A binder to the Marinomonas UPF0301 protein Mmwyl1_0539 faced a site of mixed chemistry. Aliphatic side chains from helices and strands lay beside charged loops and exposed backbone, so nonpolar surface had to be covered without stranding polar groups away from water. Every structure and effect on binding described here came from computation rather than experiment.

The target sequence was: MNAFFDSFKNHFLISMPHLDDPHFEHTVIYLCEHTKAGAMGIIINRPSNVDFTELADHLGIQIHSPRLSSEPIYTGGPVEAERGFILHTTDKVWSNTLRVTDEVSLSASLEALEDIAQGNGPDAFRITLGCAGWDAGQLEAEIANNDWLVCEADLDVLFHTPSDMQFTAATRVLGIDMTRLSPDIGHG

The starting binder, a nanobody numbered sequentially along its chain, was: EVQLVESGGGVVQPGGSLRLSCAASGFTFSSYGMSWVRQAPGKGPEWVSWIFHNGAAMFYADSVKGRFTISRDNSKNTLYLQMNSLRPEDTALYYCATDRGFGGLFDSSSQGTLVTVSS

Backbone model:
């Protein structure tokens, strides 16, 4: 058992202003897994130009829930950019459903999209394409360099906060105004 | 062209162990997440496990969690499934897959490897 590894699974990573990677500028990331081997996360606050109607048309899925016609598809990150994920509450399970925590599941199946389209989806969800990845030691080094603020994930921020408000909402959980943060990398 | 070749199946008694391998070629293995999927006789396919492209994240179906371990060796283009504490209900044809979109990319020419758990 490794007593020295502090996993940030089920946390938000909130980009700091000095982070100059254009893939991650002004992002909130939901961290799905974090181990010594690296990490995997999904950007949750970056809607794409594709909405659910366009995705469903491409996949041949019929939409019977009018609420979904304007539901955006999110850009989850630059890794596996064509790989689709559905972050959702644990009240629904499909053959391709992975439990991240007792409250959050990750699914990747056409069956899940069809159920959502019929109004039989989970209580809350976000549909994303692509994800973020970190090699072994990379995320820890980035956190030590103050590239990211880290807080426990909040379900209302994850599922019930409009995308243009998620960054502010996540920083408010920490009591931080990101517009006033020093660009200097602090020493503890 | 994507090629996935499974091996390591066989007949084993309940409580036994097997290690499955999946040799991959025809794509950049280290850039894609990989899955194990199984299909029991008379049943539809059941997703078993998934591993992120760098091996950092691993997810398991509830039915196998704690008993099965997915792993990969990107230097050998090989995916593995260590199966411990096998039960009769684990009897199935096992295949590996590389996923894209919401349906994933499956090698339809894959033979799979048969695992039979019987006393």
């Amino acid at each position: 058992m490794n007593a020295f590894f502090d996993s940030f699974k089920n946390h938000f990573l909130i980009s700091m202003p000095h982070l100059d990677d254009p893939h991650f500028e002004h992002t909130v990331i939901y961290l799905c897994e974090h181990t010594k081997a690296g990490a995997m996360g999904i950007i949750i606050n970056r809607p794409s130009n594709v909405d659910f109607t366009e995705l469903a048309d491409h996949l041949g899925i019929q939409i019977h829930s009018p609420r979904l016609s304007s539901e955006p598809i999110y850009t989850g990150g630059p890794v596996e950019a064509e790989r689709g994920f559905i972050l959702h509450t644990t009240d629904k399970v499909w053959s391709n459903t992975l439990r991240v925590t007792d409250e959050v599941s990750l699914s990747a199946s056409l069956e899940a999209l069809e159920d959502i389209a019929q109004g039989n989806g989970p209580d809350a969800f976000r549909i994303t394409l692509g994800c973020a990845g970190w090699d072994a030691g990379q995320l820890e080094a980035e956190i030590a360099n103050n590239d990211w603020l880290v807080c426990e994930a909040d379900l209302d921020v994850l599922f019930h906060t409009p995308s243009d408000m998620q960054f502010t909402a996540a920083t408010r959980v920490l009591g931080i105004d990101m517009t006033r943060l020093s660009p200097d990398i602090g020493h503890g | 062209e994507v090629q996935l070749v499974e091996s390591g199946g066989g007949v084993v008694q309940p409580g036994g162990s097997l290690r499955l391998s999946c040799a991959a070629s025809g794509f950049t293995f280290s850039s894609y997440g990989m899955s194990w999927v199984r299909q029991a006789p008379g049943k539809g396919p059941e997703w078993v496990s998934w591993i992120f492209h760098n091996g950092a994240a691993m997810f398991y179906a509830d039915s196998v969690k704690g008993r099965f371990t997915i792993s990969r060796d990107n230097s050998k283009n090989t995916l593995y499934l260590q199966m411990n504490s096998l039960r009769p209900e684990d009897t199935a044809l096992y295949y590996c897959a590389t996923d894209r979109g919401f349906g994933g990319l499956f090698d339809s020419s894959s033979q799979g490897t048969l695992v039979t758990v019987s006393s």

In the starting model, the binder's CDR2 gathered W50, F52 and A57 around target M40, with F52 also reaching V79, C131 and G133. Binder D99, in CDR3, and R100 formed salt bridges with target R83 and E82, respectively. Just beyond them, binder F102 lay in a hydrophobic patch that included target L55, L113 and I127.

The mutations G55T and G101L made predicted binding worse, and the variant could not be placed reliably. Binder G55 had only grazed target A37, whereas the G101 backbone had hydrogen-bonded to target E82, R83 and G84. A leucine may have hindered that close approach, although the two mutations were not separated.

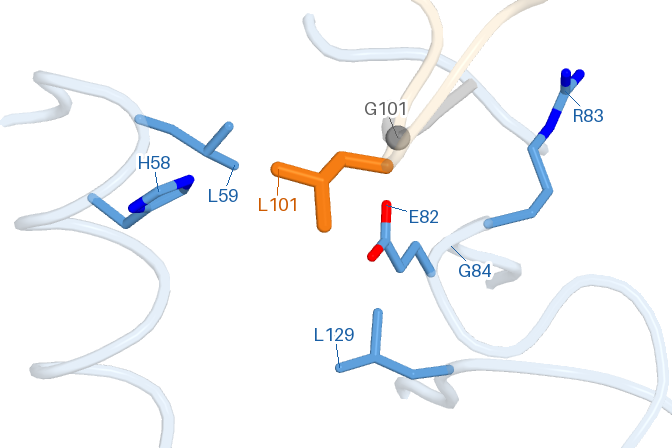
G101L is shown near target E82, R83 and G84, with the old side chain gray, the new one orange and target residues blue. Throughout, dashed lines are the polar contacts of just the one model drawn; only those that persist from model to model count as bonds in the text.

The W50V, F52I, A57F variant was a far weaker predicted binder than the running best, still the starting design, and had no dependable pose. All three original residues had touched target M40. Shrinking two aromatics while enlarging the alanine probably spoiled the fit around that methionine.

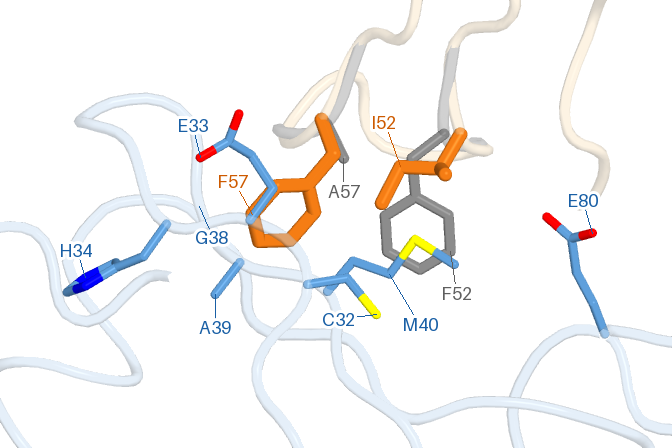
F52I and A57F are overlaid on the earlier pose, near target E33, M40 and E80.

F52Y, F59Y and F102I yielded a binder expected to grip far less firmly, with no trustworthy placement. Each phenylalanine had met largely nonpolar surface, F59 at target L98 and L106. Burying new hydroxyls or losing the flat ring at 102 could each have been costly.

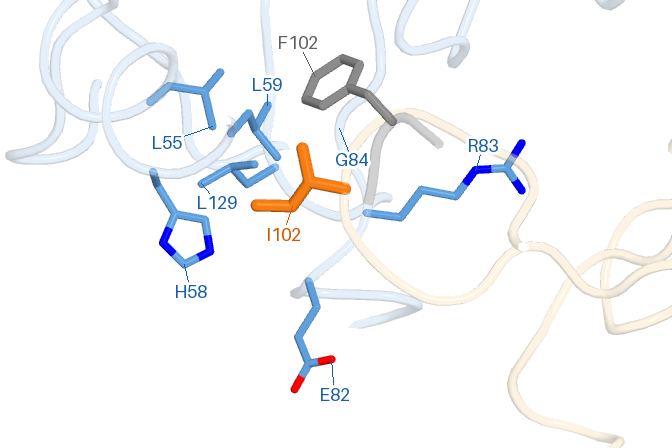
F102I is shown among target L55, L59, G84 and L129.

Y32N, H53Y and G103W improved predicted binding, and this variant became the running best. Binder G103 had made no lasting contact, but W103 spread across target L55, L59, I86, L113 and I127. Binder Y53 kept the histidine's contact with target V79, added G133 and hydrogen-bonded to the W134 backbone, while position 32 still only brushed target E80. These gains apparently outweighed the loss of the R100 salt bridge and of G101's backbone bonds to target E82 and G84.

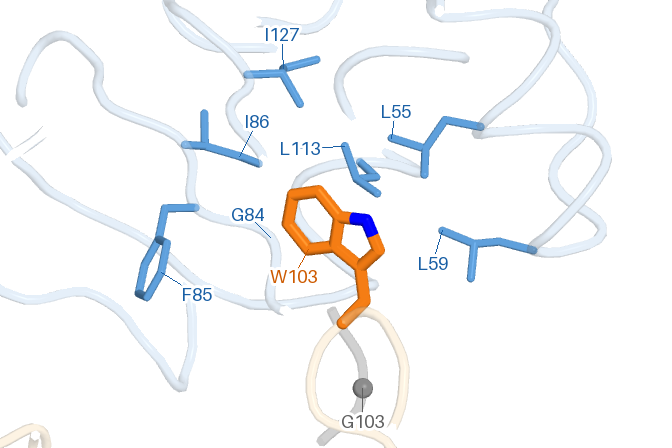
G103W is shown against target L55, L59, I86, L113 and I127.

The N54M, G55F variant was computed to be far weaker than the new running best, and its pose was uncertain. Binder N54 had hydrogen-bonded to the backbone of target A39 and W134, which a methionine side chain could not replicate. Phenylalanine in place of the flexible G55 may also have strained CDR2.

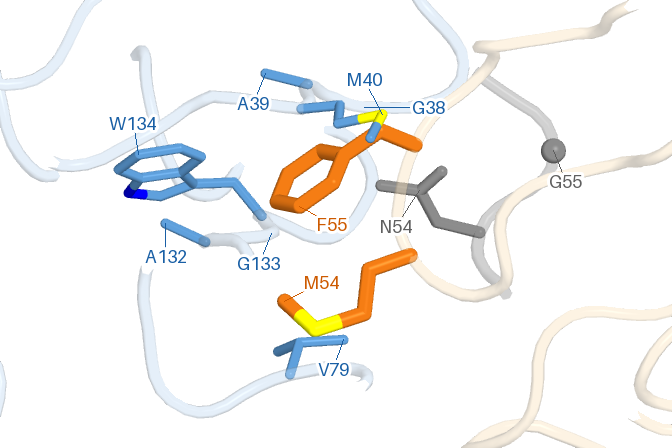
N54M and G55F are overlaid on the earlier pose, near target A39, M40 and W134.

S31D and A57D gave a far looser predicted grip and no settled pose. Binder S31 had skimmed target E80, and A57 had rested on M40. One new carboxylate plausibly met a like charge, while the other faced a nonpolar side chain.

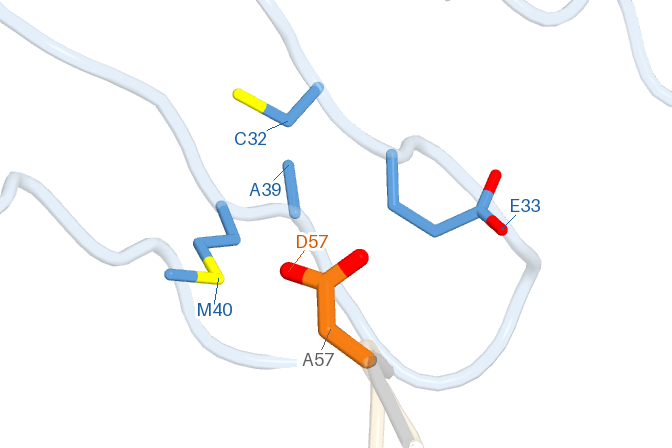
A57D is shown beside target E33, A39 and M40.

S31E, G33A and A56L made modelled binding far worse. Binder A33 retained the backbone hydrogen bond to target E80, and L56 added target E33, T35 and A37 to the alanine's contacts with G38 and A39. However, binder E31 found no steady partner, and W50 left target M40. These contacts did not readily explain so large a decline.

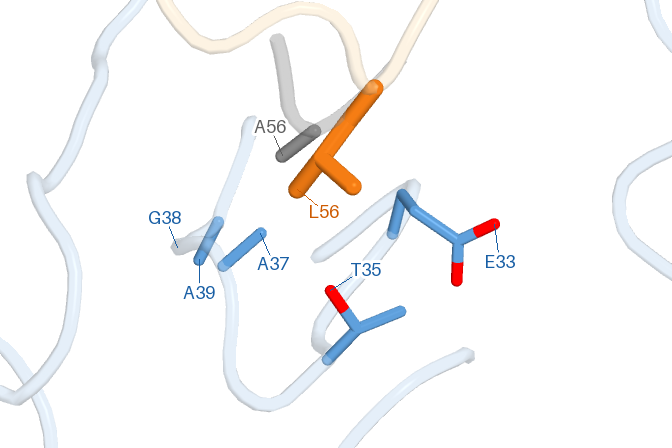
A56L is shown with target E33, T35, A37, G38 and A39.

The L105K variant was about equal to the running best in predicted binding and was not kept. Binder L105 had lacked a steady contact, and the lysine merely grazed target L59. The binder's W50 lost target M40 and its A56 lost A39, suggesting that neither contact was indispensable.

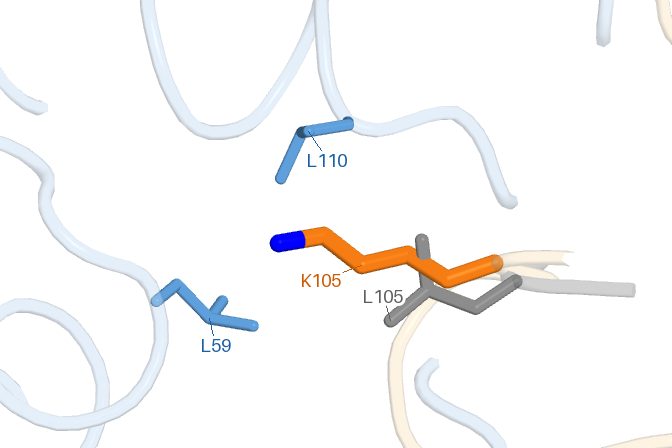
L105K is shown near target L59 and L110.

F106Y yielded a binder expected to grip about as firmly, leaving the running best unchanged. This framework position went from no stable contact to a glancing one with target N96, and binder W103 picked up target S109. The hydroxyl seemed too peripheral to matter.

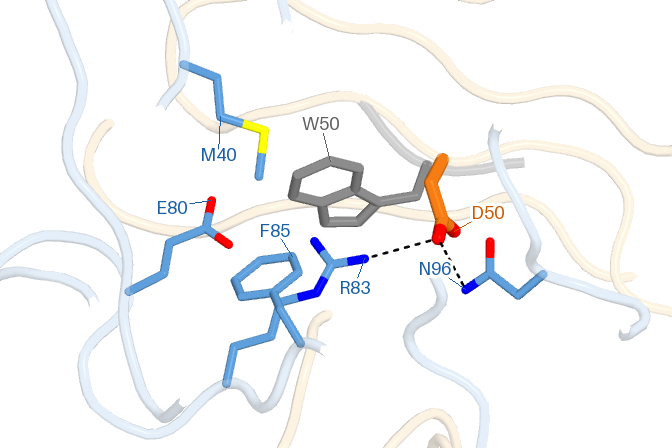
F106Y is shown near target R83 and N96.

W50D and G101H worsened predicted binding. Binder W50 had lain against target M40, R83 and F85, whereas D50 formed a salt bridge with R83 and a hydrogen bond to N96. Binder H101 hydrogen-bonded to target E82, which the glycine had scarcely touched. The new polar pairs may not have repaid their desolvation and the lost aromatic packing.

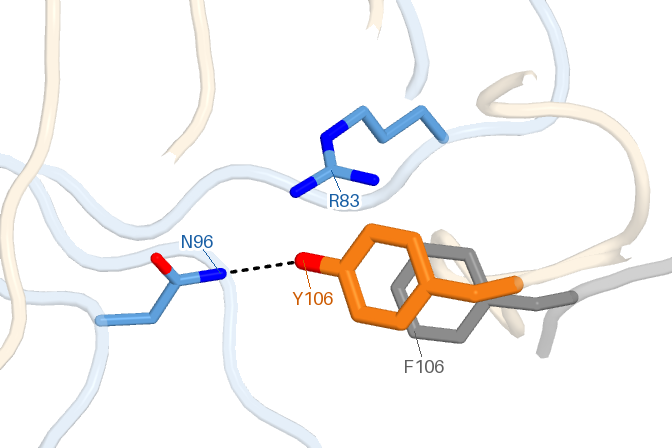
W50D is shown with target M40, R83, F85 and N96.

The Y53N, F59Y variant was a far weaker binder in the calculation and lacked a reliable pose. It removed the ring that had covered target V79 and G133, and added a hydroxyl to the one against target N96, L98 and L106. F59Y had now accompanied two large losses, though never alone.

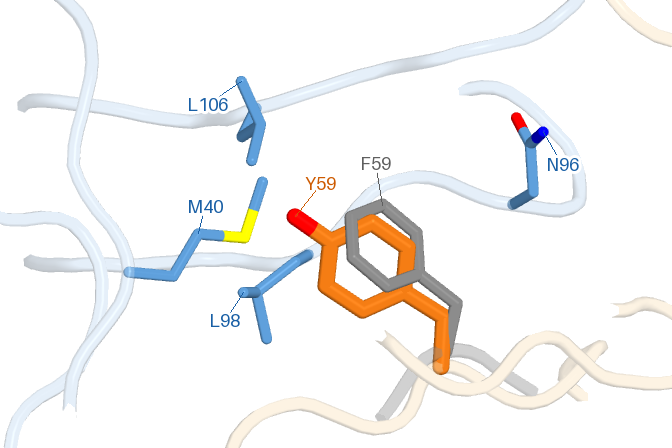
F59Y is shown beside target N96, L98 and L106.

D99Y and W103A produced a firmer predicted grip, and both were carried forward. Binder Y99 stayed against target R83 without the aspartate's salt bridge, and A103 touched only target L110. Meanwhile, binder F102 settled onto target G84 and gained backbone hydrogen bonds with E82 and G84. Removing the bulky indole probably let its neighbor seat more closely.

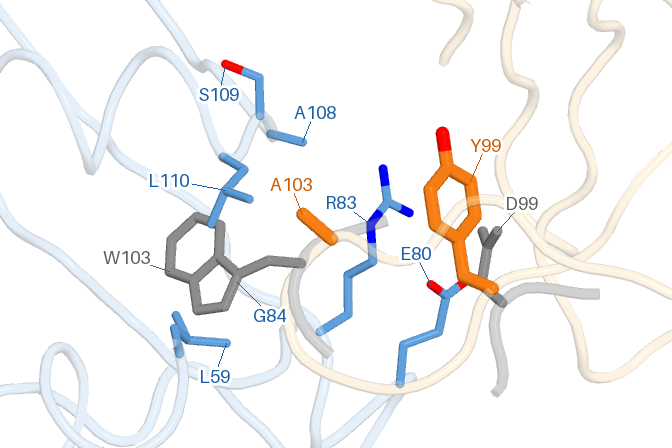
W103A and D99Y are shown with target R83, G84 and L110.

F59S made the binder bind better in the prediction and joined the running best. The serine kept the phenylalanine's contact with target L98 but gave up L106. This single mutation showed that the ring was unnecessary, although the contacts did not explain the gain.

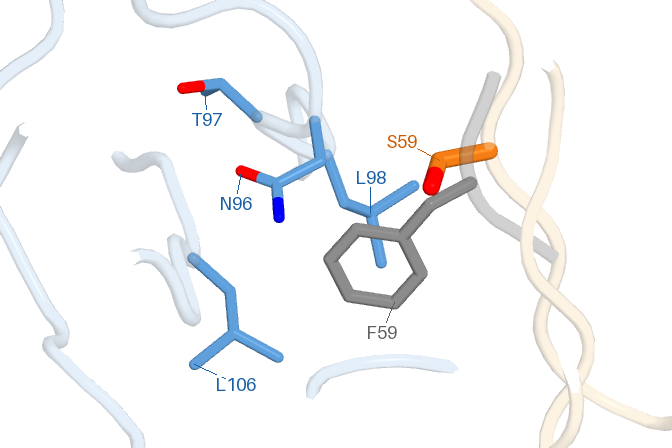
F59S is shown near target N96, L98 and L106.

The A103W variant was a weaker predicted binder than the running best. Where alanine had touched only target L110, tryptophan also covered much of the hydrophobic patch. Yet binder F102, while gaining target H58, lost its backbone bond to E82 and its packing against G84 and L113. The two aromatics appeared to compete for the same space.

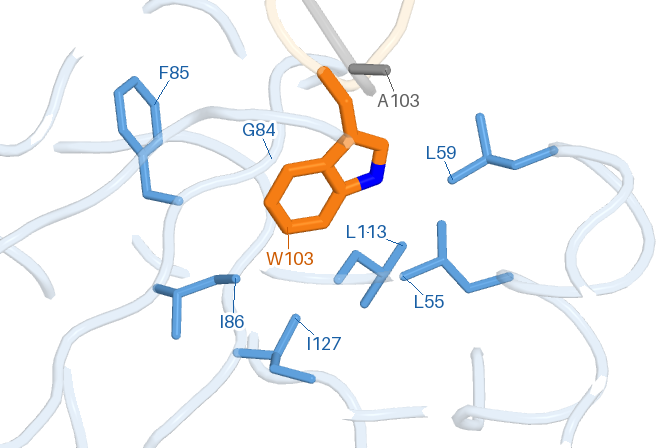
A103W is shown among target L55, L59, I86, L113 and I127.

Y99D, F102L and A103W yielded a binder modelled to hold less firmly. Binder D99 regained the salt bridge to target R83 and W103 occupied the patch, but L102 made no persistent contact. Tryptophan seemingly could not replace the phenylalanine's combination of packing and backbone pairing.

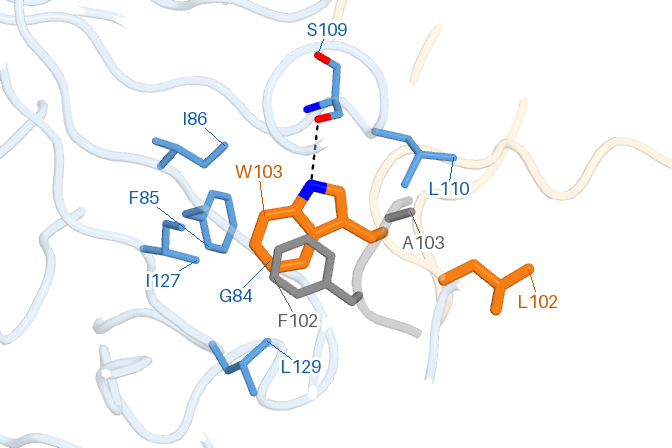
A103W and F102L are shown with target G84, I86, L110 and I127.

Y99D, A103W and L105K made computed binding worse. Binder D99 paired with target R83 but sat near the like charge of E80, and position 105 stayed off the target. With W103 in the patch, binder F102 lost its backbone bonds to target E82 and G84, again consistent with crowding.

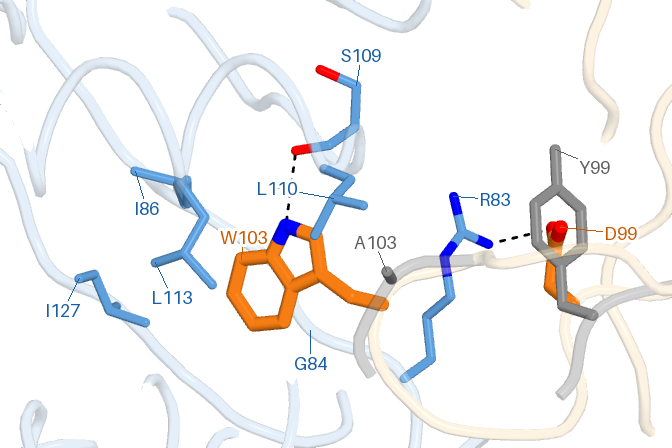
A103W and Y99D are shown with target R83, G84, L113 and I127.

The best design overall carried Y32N, H53Y, F59S, D99Y and G103A. It was predicted to bind far better than the start, with a confidently modelled interface.

Its sequence was: EVQLVESGGGVVQPGGSLRLSCAASGFTFSSNGMSWVRQAPGKGPEWVSWIFYNGAAMSYADSVKGRFTISRDNSKNTLYLQMNSLRPEDTALYYCATYRGFAGLFDSSSQGTLVTVSS

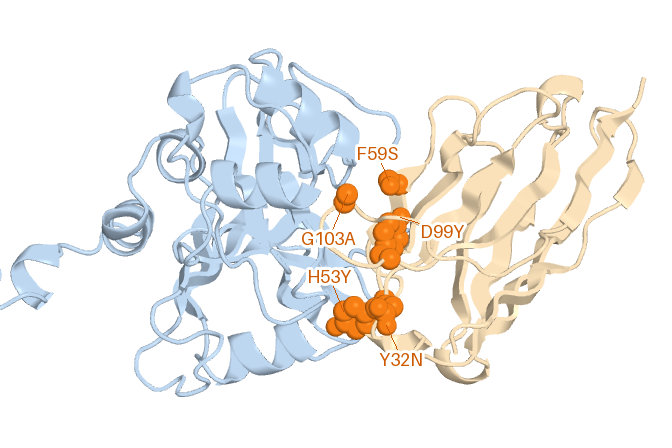
The whole complex is shown with the target pale blue, the binder pale orange and side chains that differ from the start as orange spheres.

The predictions favored a binder with phenylalanine at 102, packed among target L55, L59, L113, I127 and L129, its backbone paired with E82 and G84. Beside it, alanine at 103 served better than tryptophan, as did serine over phenylalanine at 59. In CDR2, the favored arrangement put W50, F52 and a small A57 around target M40, Y53 over V79 and G133, and the N54 amide against target backbone. Binder Y99 lay on target R83, though it and these CDR2 residues were varied only in combinations. Designs fared worse in prediction when they crowded F102, replaced G55 or G101, stripped the rings from 50, 52 or 53, or brought acids to 31, 50 or 57.